# Substitutions in a minibinder against a BolA-like protein

The target is a BolA-like protein from Pezizomycotina.

Target sequence: MEDAIREKITTHLAPRTLQIHNDSHLHAHHSAMRGVTSRETHFRVVISSDAFKGKMQPARHRLVYGLLKDEMAKEGGIHALQLRTMTLEEEDKRREKEEEAEERARTCKD

Starting binder sequence: GPPFDFKRVVIYKDREGDWMDKFYSENKPELILILENGALTAEQAVRDAKDFLDDLPGVEYIVRETEEDEQ

Here is the predicted structure of the unmutated complex.
Amino acid sequence: MEDAIREKITTHLAPRTLQIHNDSHLHAHHSAMRGVTSRETHFRVVISSDAFKGKMQPARHRLVYGLLKDEMAKEGGIHALQLRTMTLEEEDKRREKEEEAEERARTCKD
Amino acid sequence: GPPFDFKRVVIYKDREGDWMDKFYSENKPELILILENGALTAEQAVRDAKDFLDDLPGVEYIVRETEEDEQ
């Protein structure tokens, strides 16, 4: 399933960043203790792409949802899909803030 | 119509303070879609969810401060 998500996003959006996380533990259900139901079908997908430039978030999400709808409909496919989308500018700003926070943490002392 | 009949949306703020739109399908009840729209307010998150659904009528929107609850 992850490979299908990666292929479709890469092909259609040419992302700079594509993170695909299997987050079944964040689903907060413990059915895994009851056998093979521990297969993860919860995916958190983080995408940065220039294809999102000039699009409002709902339009970006409709585009990605449309690419993955067959994987969501498929038996044994995606049960839960979580999406975050960024333009390249948005990603750069987020990265700058992360670097500033990391630097403060390194220089922070009492 | 769309392949999934999203008739219920829960809008909530996660632990990190980000507003989430969580969609539940009526024709595939096990399916969950979560959108991180970057909304700064619950009102904006609701507006984003309506935009995603192309202003589909008959959709229930439920606003909560957090969605950390399990059944």

All structures are computed, and every effect on binding is judged from a model's assessment of the predicted interface, not measured.

## Design 1

Ile32Thr, Asn37Leu and Glu70Asp leave predicted affinity about unchanged, so the starting binder remains the parent sequence. In binder strand 3, Thr32 keeps the backbone hydrogen bonds to target His79 and Leu81 but loses contact with Ala80. In the following loop, Leu37 trades a hydrogen bond to target His61 for packing. Binder position 70 makes no lasting target contact.

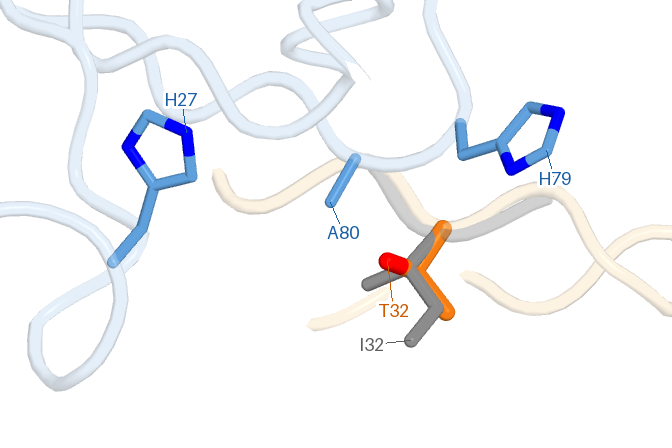
Ile32Thr, with the old side chain gray, the new one orange, and target His27, His79 and Ala80 blue. Throughout, dashed lines are the polar contacts of just the one model drawn; the text goes by what most predictions agree on, which may be fewer bonds.

## Design 2

Pro3Glu, Leu35Ile and Ala42Pro are predicted to weaken binding. Ile35 still meets target His61 but no longer reaches Leu83, perhaps because it branches closer to the backbone. Binder Asn37 loses its contacts, position 3 moves from target Tyr65 to Lys69, and Pro42, outside the interface, may disturb helix 1.

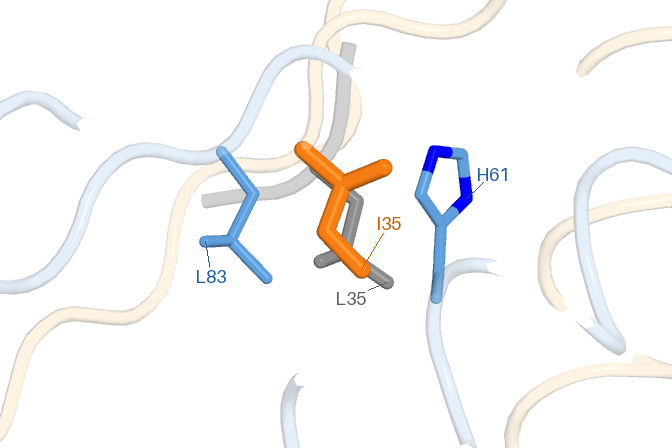
Leu35Ile beside target His61 and Leu83.

## Design 3

With Leu31Val, Asp54Glu and Glu70Asp, predicted affinity rises, and this design becomes the parent sequence. The longer Glu54 reaches target Arg62, placing an acid by a positive charge, while the shorter Val31 only grazes target Met72 and His79. The new contact could explain the gain, but no substitution is isolated.

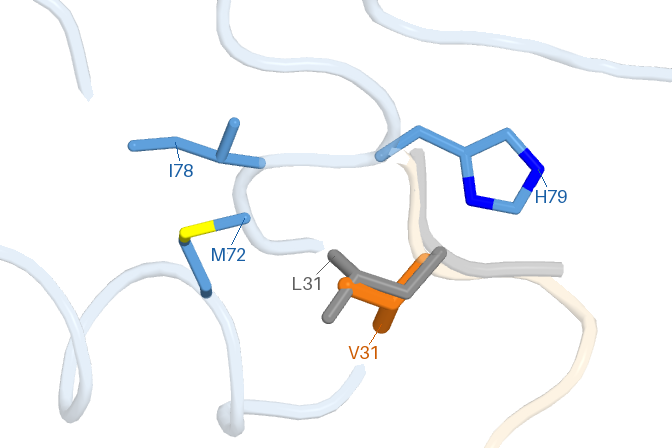
Leu31Val with target Met72, Ile78 and His79.

## Design 4

Leu35Phe, Asn37Leu and Gly38Gln bring a predicted gain, and all three enter the parent sequence. Phe35 offers target His61 and Leu83 a larger nonpolar surface. Leu37 gives up asparagine's hydrogen bond, but Gln38 adds hydrogen bonds to target Gln57, through its backbone, and Glu90, where glycine had no stable contact. Binder Glu36 also gains a salt bridge to target Arg84. The contributions cannot be separated.

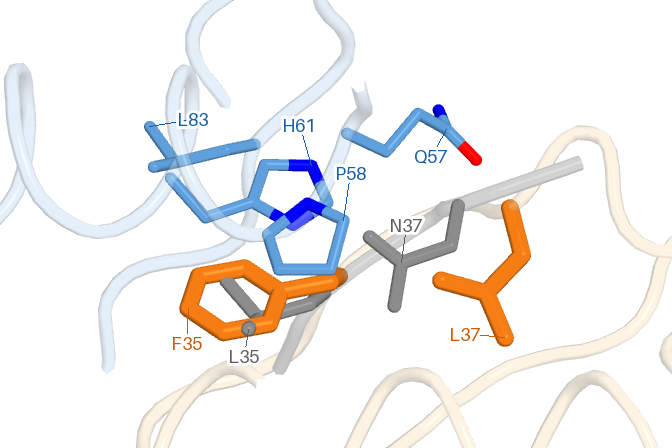
Leu35Phe and Asn37Leu with target Gln57, Pro58, His61 and Leu83.

## Design 5

The design carrying Asp18Pro, Met20Ser and Leu37Tyr is predicted to bind more weakly. Pro18 removes a salt bridge to target Arg84 and may distort binder strand 2, while Ser20 loses a faint contact with target Gln82. Although Tyr37 rests against target Gln57 and His61, the binder shifts, and its Phe4 leaves target Tyr65, Met72 and Ala73.

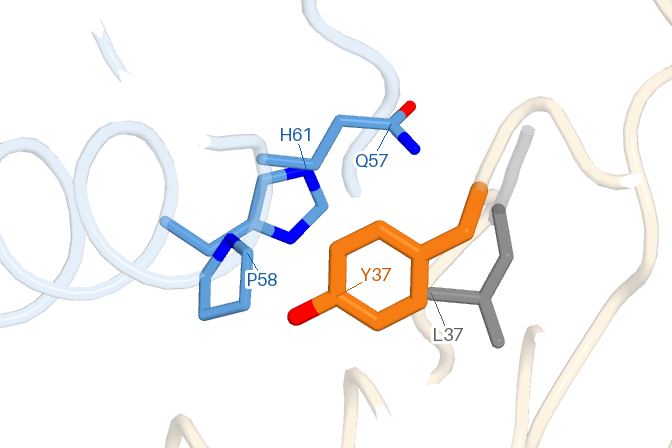
Leu37Tyr near target Gln57, Pro58 and His61.

## Design 6

Phe4Tyr, Ile34Val and Glu36Phe produce a predicted loss. Val34 preserves isoleucine's contacts, and Tyr4 adds hydrogen bonds to the backbone of target Met72 and Ala73. Phe36, however, forfeits salt bridges to target Arg44 and Arg84, suggesting that an uncharged ring suits this basic patch poorly.

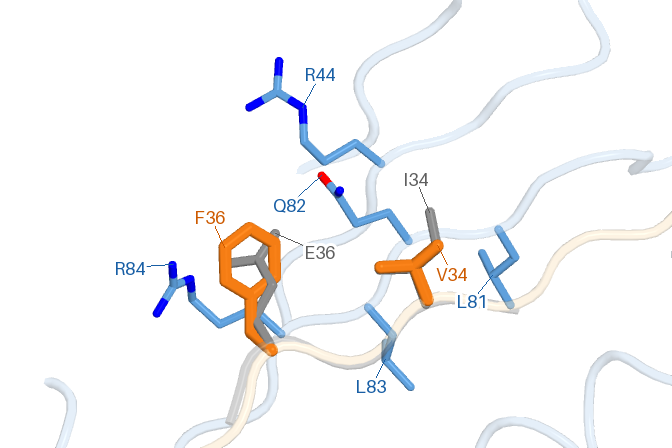
Glu36Phe and Ile34Val with target Arg44, Leu81, Gln82, Leu83 and Arg84.

## Design 7

With Ile34Thr alone, predicted affinity falls sharply. Thr34 retains the backbone bonds to target Leu81 and Leu83 and the packing against Gln82, so its own contacts do not explain the drop. A smaller, polar side chain may support strand 3 less well, since binder Val31 and Glu36 lose contacts with target Met72 and Gln57, respectively.

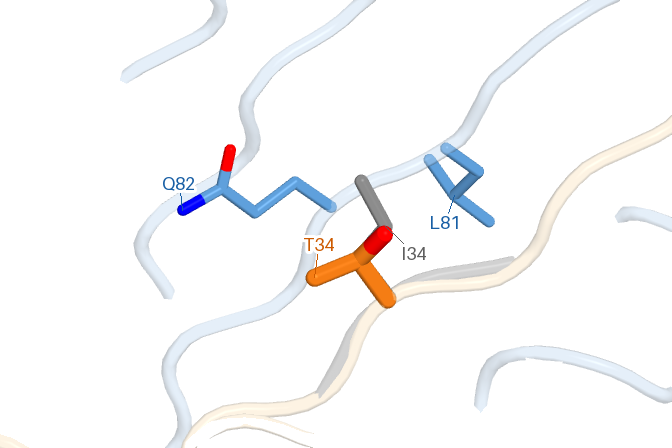
Ile34Thr beside target Leu81 and Gln82.

## Design 8

Ile32Thr, Phe35Leu and Glu54Gln are predicted to weaken binding greatly. The binder cannot be placed reliably, so its new contacts are unknown. In the parent sequence, Phe35 lies against target His61 and Leu83, and Glu54 forms a salt bridge with target Arg62. Losing the ring and the charge may both matter.

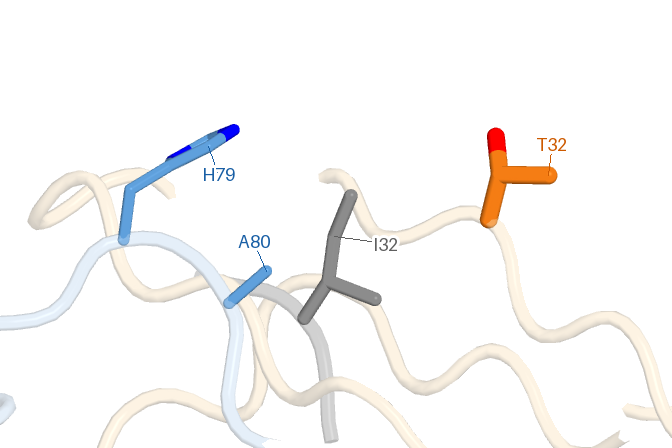
Ile32Thr, overlaid on the parent's pose, with target His79 and Ala80.

## Design 9

After Val31Pro, Leu33Val and Ala39Ile, predicted affinity falls. Pro31 loses target Met72, Val33 loses target Leu81, and position 39 remains marginal. The backbone bond between binder Ile32 and target His79 also disappears, consistent with proline fraying the paired strands.

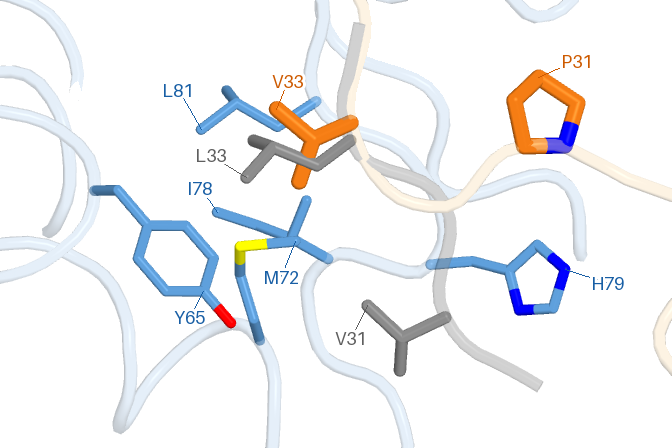
Leu33Val and Val31Pro with target Tyr65, Met72, Ile78, His79 and Leu81.

## Design 10

Asp18Tyr is predicted to strengthen binding and joins the parent sequence. This strand 2 position exchanges a salt bridge to target Arg84 for packing and a hydrogen bond with target Arg94, which also gains a salt bridge to binder Glu36. Tyrosine probably suits the arginine by offering both a flat ring and a hydroxyl.

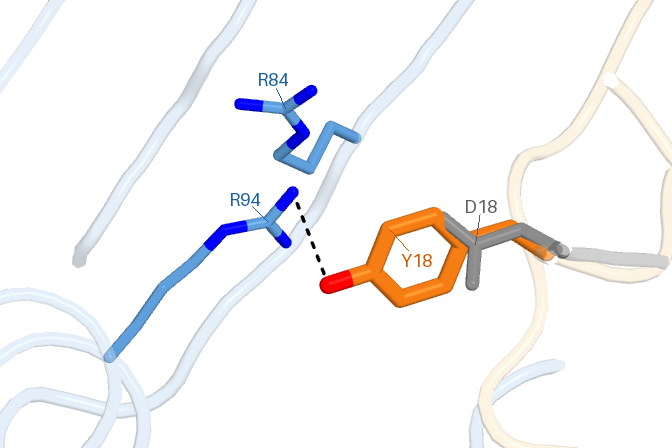
Asp18Tyr with target Arg84 and Arg94.

## Design 11

Pro3Tyr, Phe35Asn and Glu36Tyr give a large predicted loss. No dependable model of the complex emerges, so only the parent's contacts offer clues. Asn35 removes the ring that covered target His61 and Leu83, and Tyr36 removes the charge that paired with target Arg84 and Arg94.

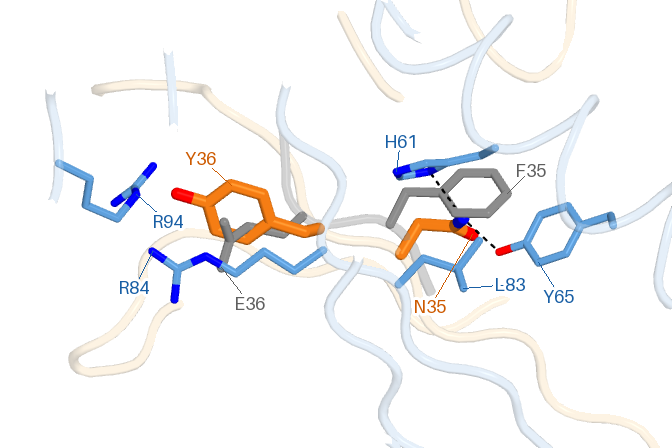
Glu36Tyr and Phe35Asn with target His61, Tyr65, Leu83, Arg84 and Arg94.

## Design 12

The Val31Ala design is predicted to bind much more weakly. Valine packs against target Met72, whereas alanine only brushes target His79. Binder Pro2 and Pro3 also leave target Tyr65, suggesting that a methyl group is too small to hold this nonpolar cluster together.

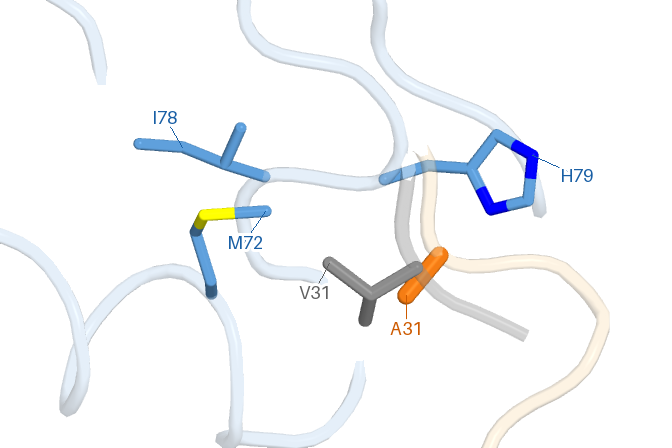
Val31Ala near target Met72, Ile78 and His79.

## Design 13

Leu37Ser lowers predicted affinity steeply. Leucine only skims target Gln57 and His61, so losing those contacts seems insufficient to explain the result. However, binder Glu36 and Gln38 both lose their backbone hydrogen bonds to target Gln57, so leucine may help to shape the loop.

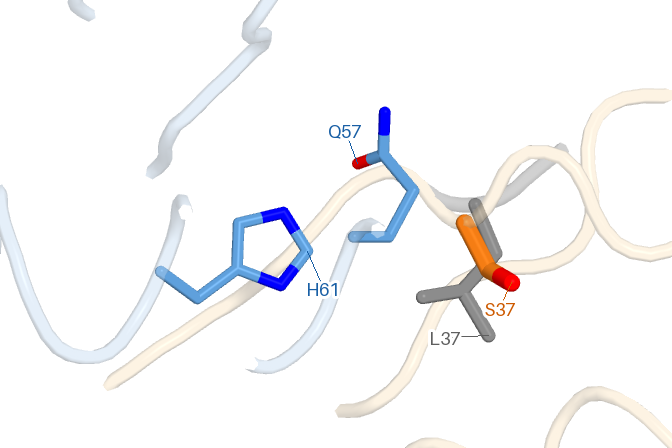
Leu37Ser beside target Gln57 and His61.

## Design 14

Phe4Leu, Phe35Pro and Gln38Phe cause a large predicted loss. Leu4 keeps the same partners, but Pro35 loses target Leu83 and lacks the backbone NH of a regular strand residue. Phe38 abandons hydrogen bonds to target Gln57 and Glu90 and leans on Arg84. The latter two substitutions are the likelier causes.

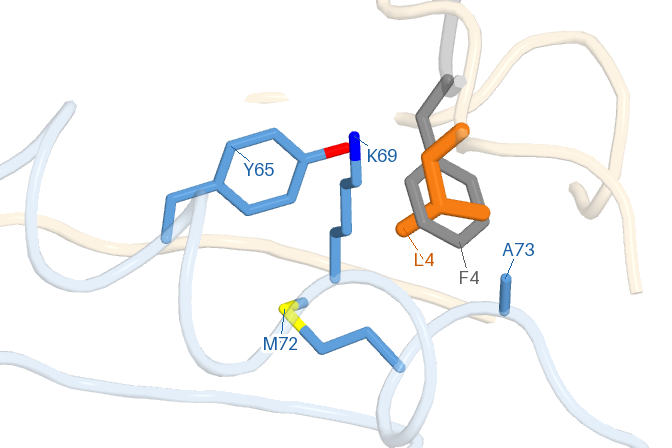
Phe4Leu with target Tyr65, Lys69, Met72 and Ala73.

## Design 15

Phe4Pro, Val31Leu and Gln38His are predicted to weaken binding. Pro4 keeps target Ala73 but loses Tyr65 and Met72, while His38 touches target Glu90 without glutamine's hydrogen bond. Leu31 adds contact with target His79, which apparently does not compensate.

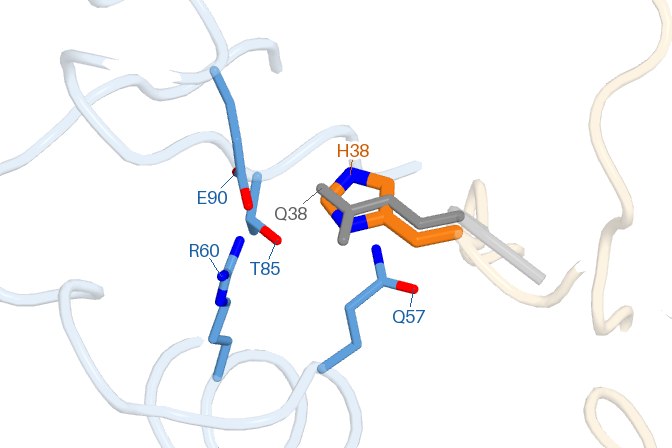
Gln38His with target Gln57, Arg60, Thr85 and Glu90.

## Design 16

Ile32Thr alone makes no appreciable difference to predicted affinity, and the parent sequence stands. As in design 1, packing against target Ala80 disappears while the backbone bonds to target His79 and Leu81 persist. This position seems to contribute mainly through its backbone, which points to the other substitutions as the source of the loss in design 8.

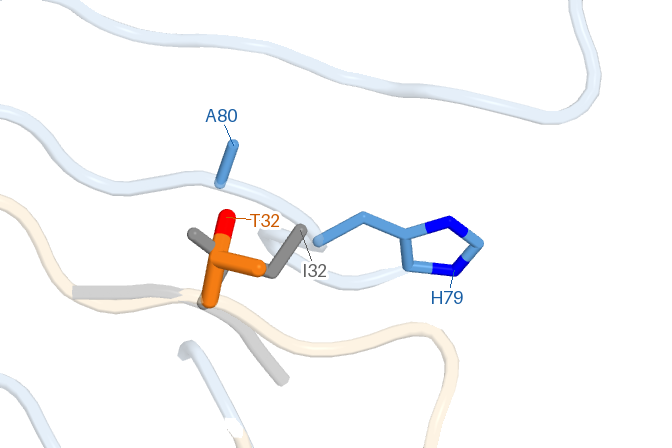
Ile32Thr beside target His79 and Ala80.

## Final design and target preferences

Design 10 is the best overall and is predicted to bind far more tightly than the starting binder. It carries Asp18Tyr, Leu31Val, Leu35Phe, Asn37Leu, Gly38Gln, Asp54Glu and Glu70Asp, and its interface is modelled with confidence.

Final binder sequence: GPPFDFKRVVIYKDREGYWMDKFYSENKPEVILIFELQALTAEQAVRDAKDFLEDLPGVEYIVRETEEDDQ

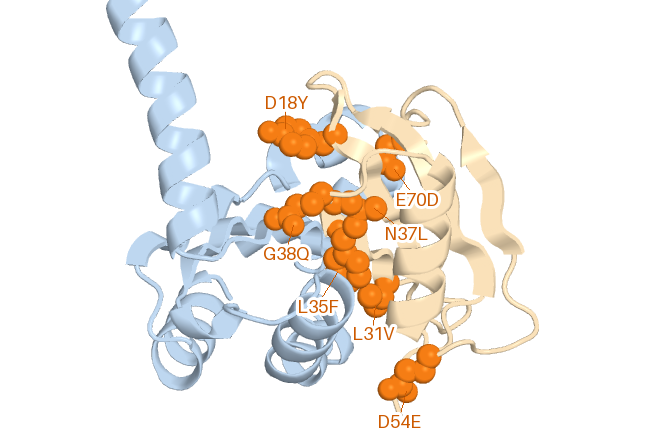
The final complex, with the target pale blue, the binder pale orange and the substituted side chains as orange spheres.

The predictions favor a binder strand whose positions 32, 34 and 36 pair with the backbone of target His79, Leu81 and Leu83. Along it, binder Val31, Leu33 and Phe35 present nonpolar side chains to target His61, Tyr65, Met72, Leu81 and Leu83, a surface further covered by binder Phe4, Phe6 and Phe52. Position 32 tolerates threonine, whereas position 34 favors isoleucine.

Around this core, the favored design meets target arginines with acids at binder positions 36, 51 and 54 and tyrosine at 18, the only gain traced to a single substitution. Binder Gln38 supplies hydrogen bonds to target Gln57 and Glu90, probably supported by binder Leu37.

The predictions argue most directly against alanine at binder position 31, threonine at 34 and serine at 37. Combined substitutions also suggest avoiding proline in the strands or at position 4, a smaller side chain at 35, and loss of the negative charge at 36 or 54.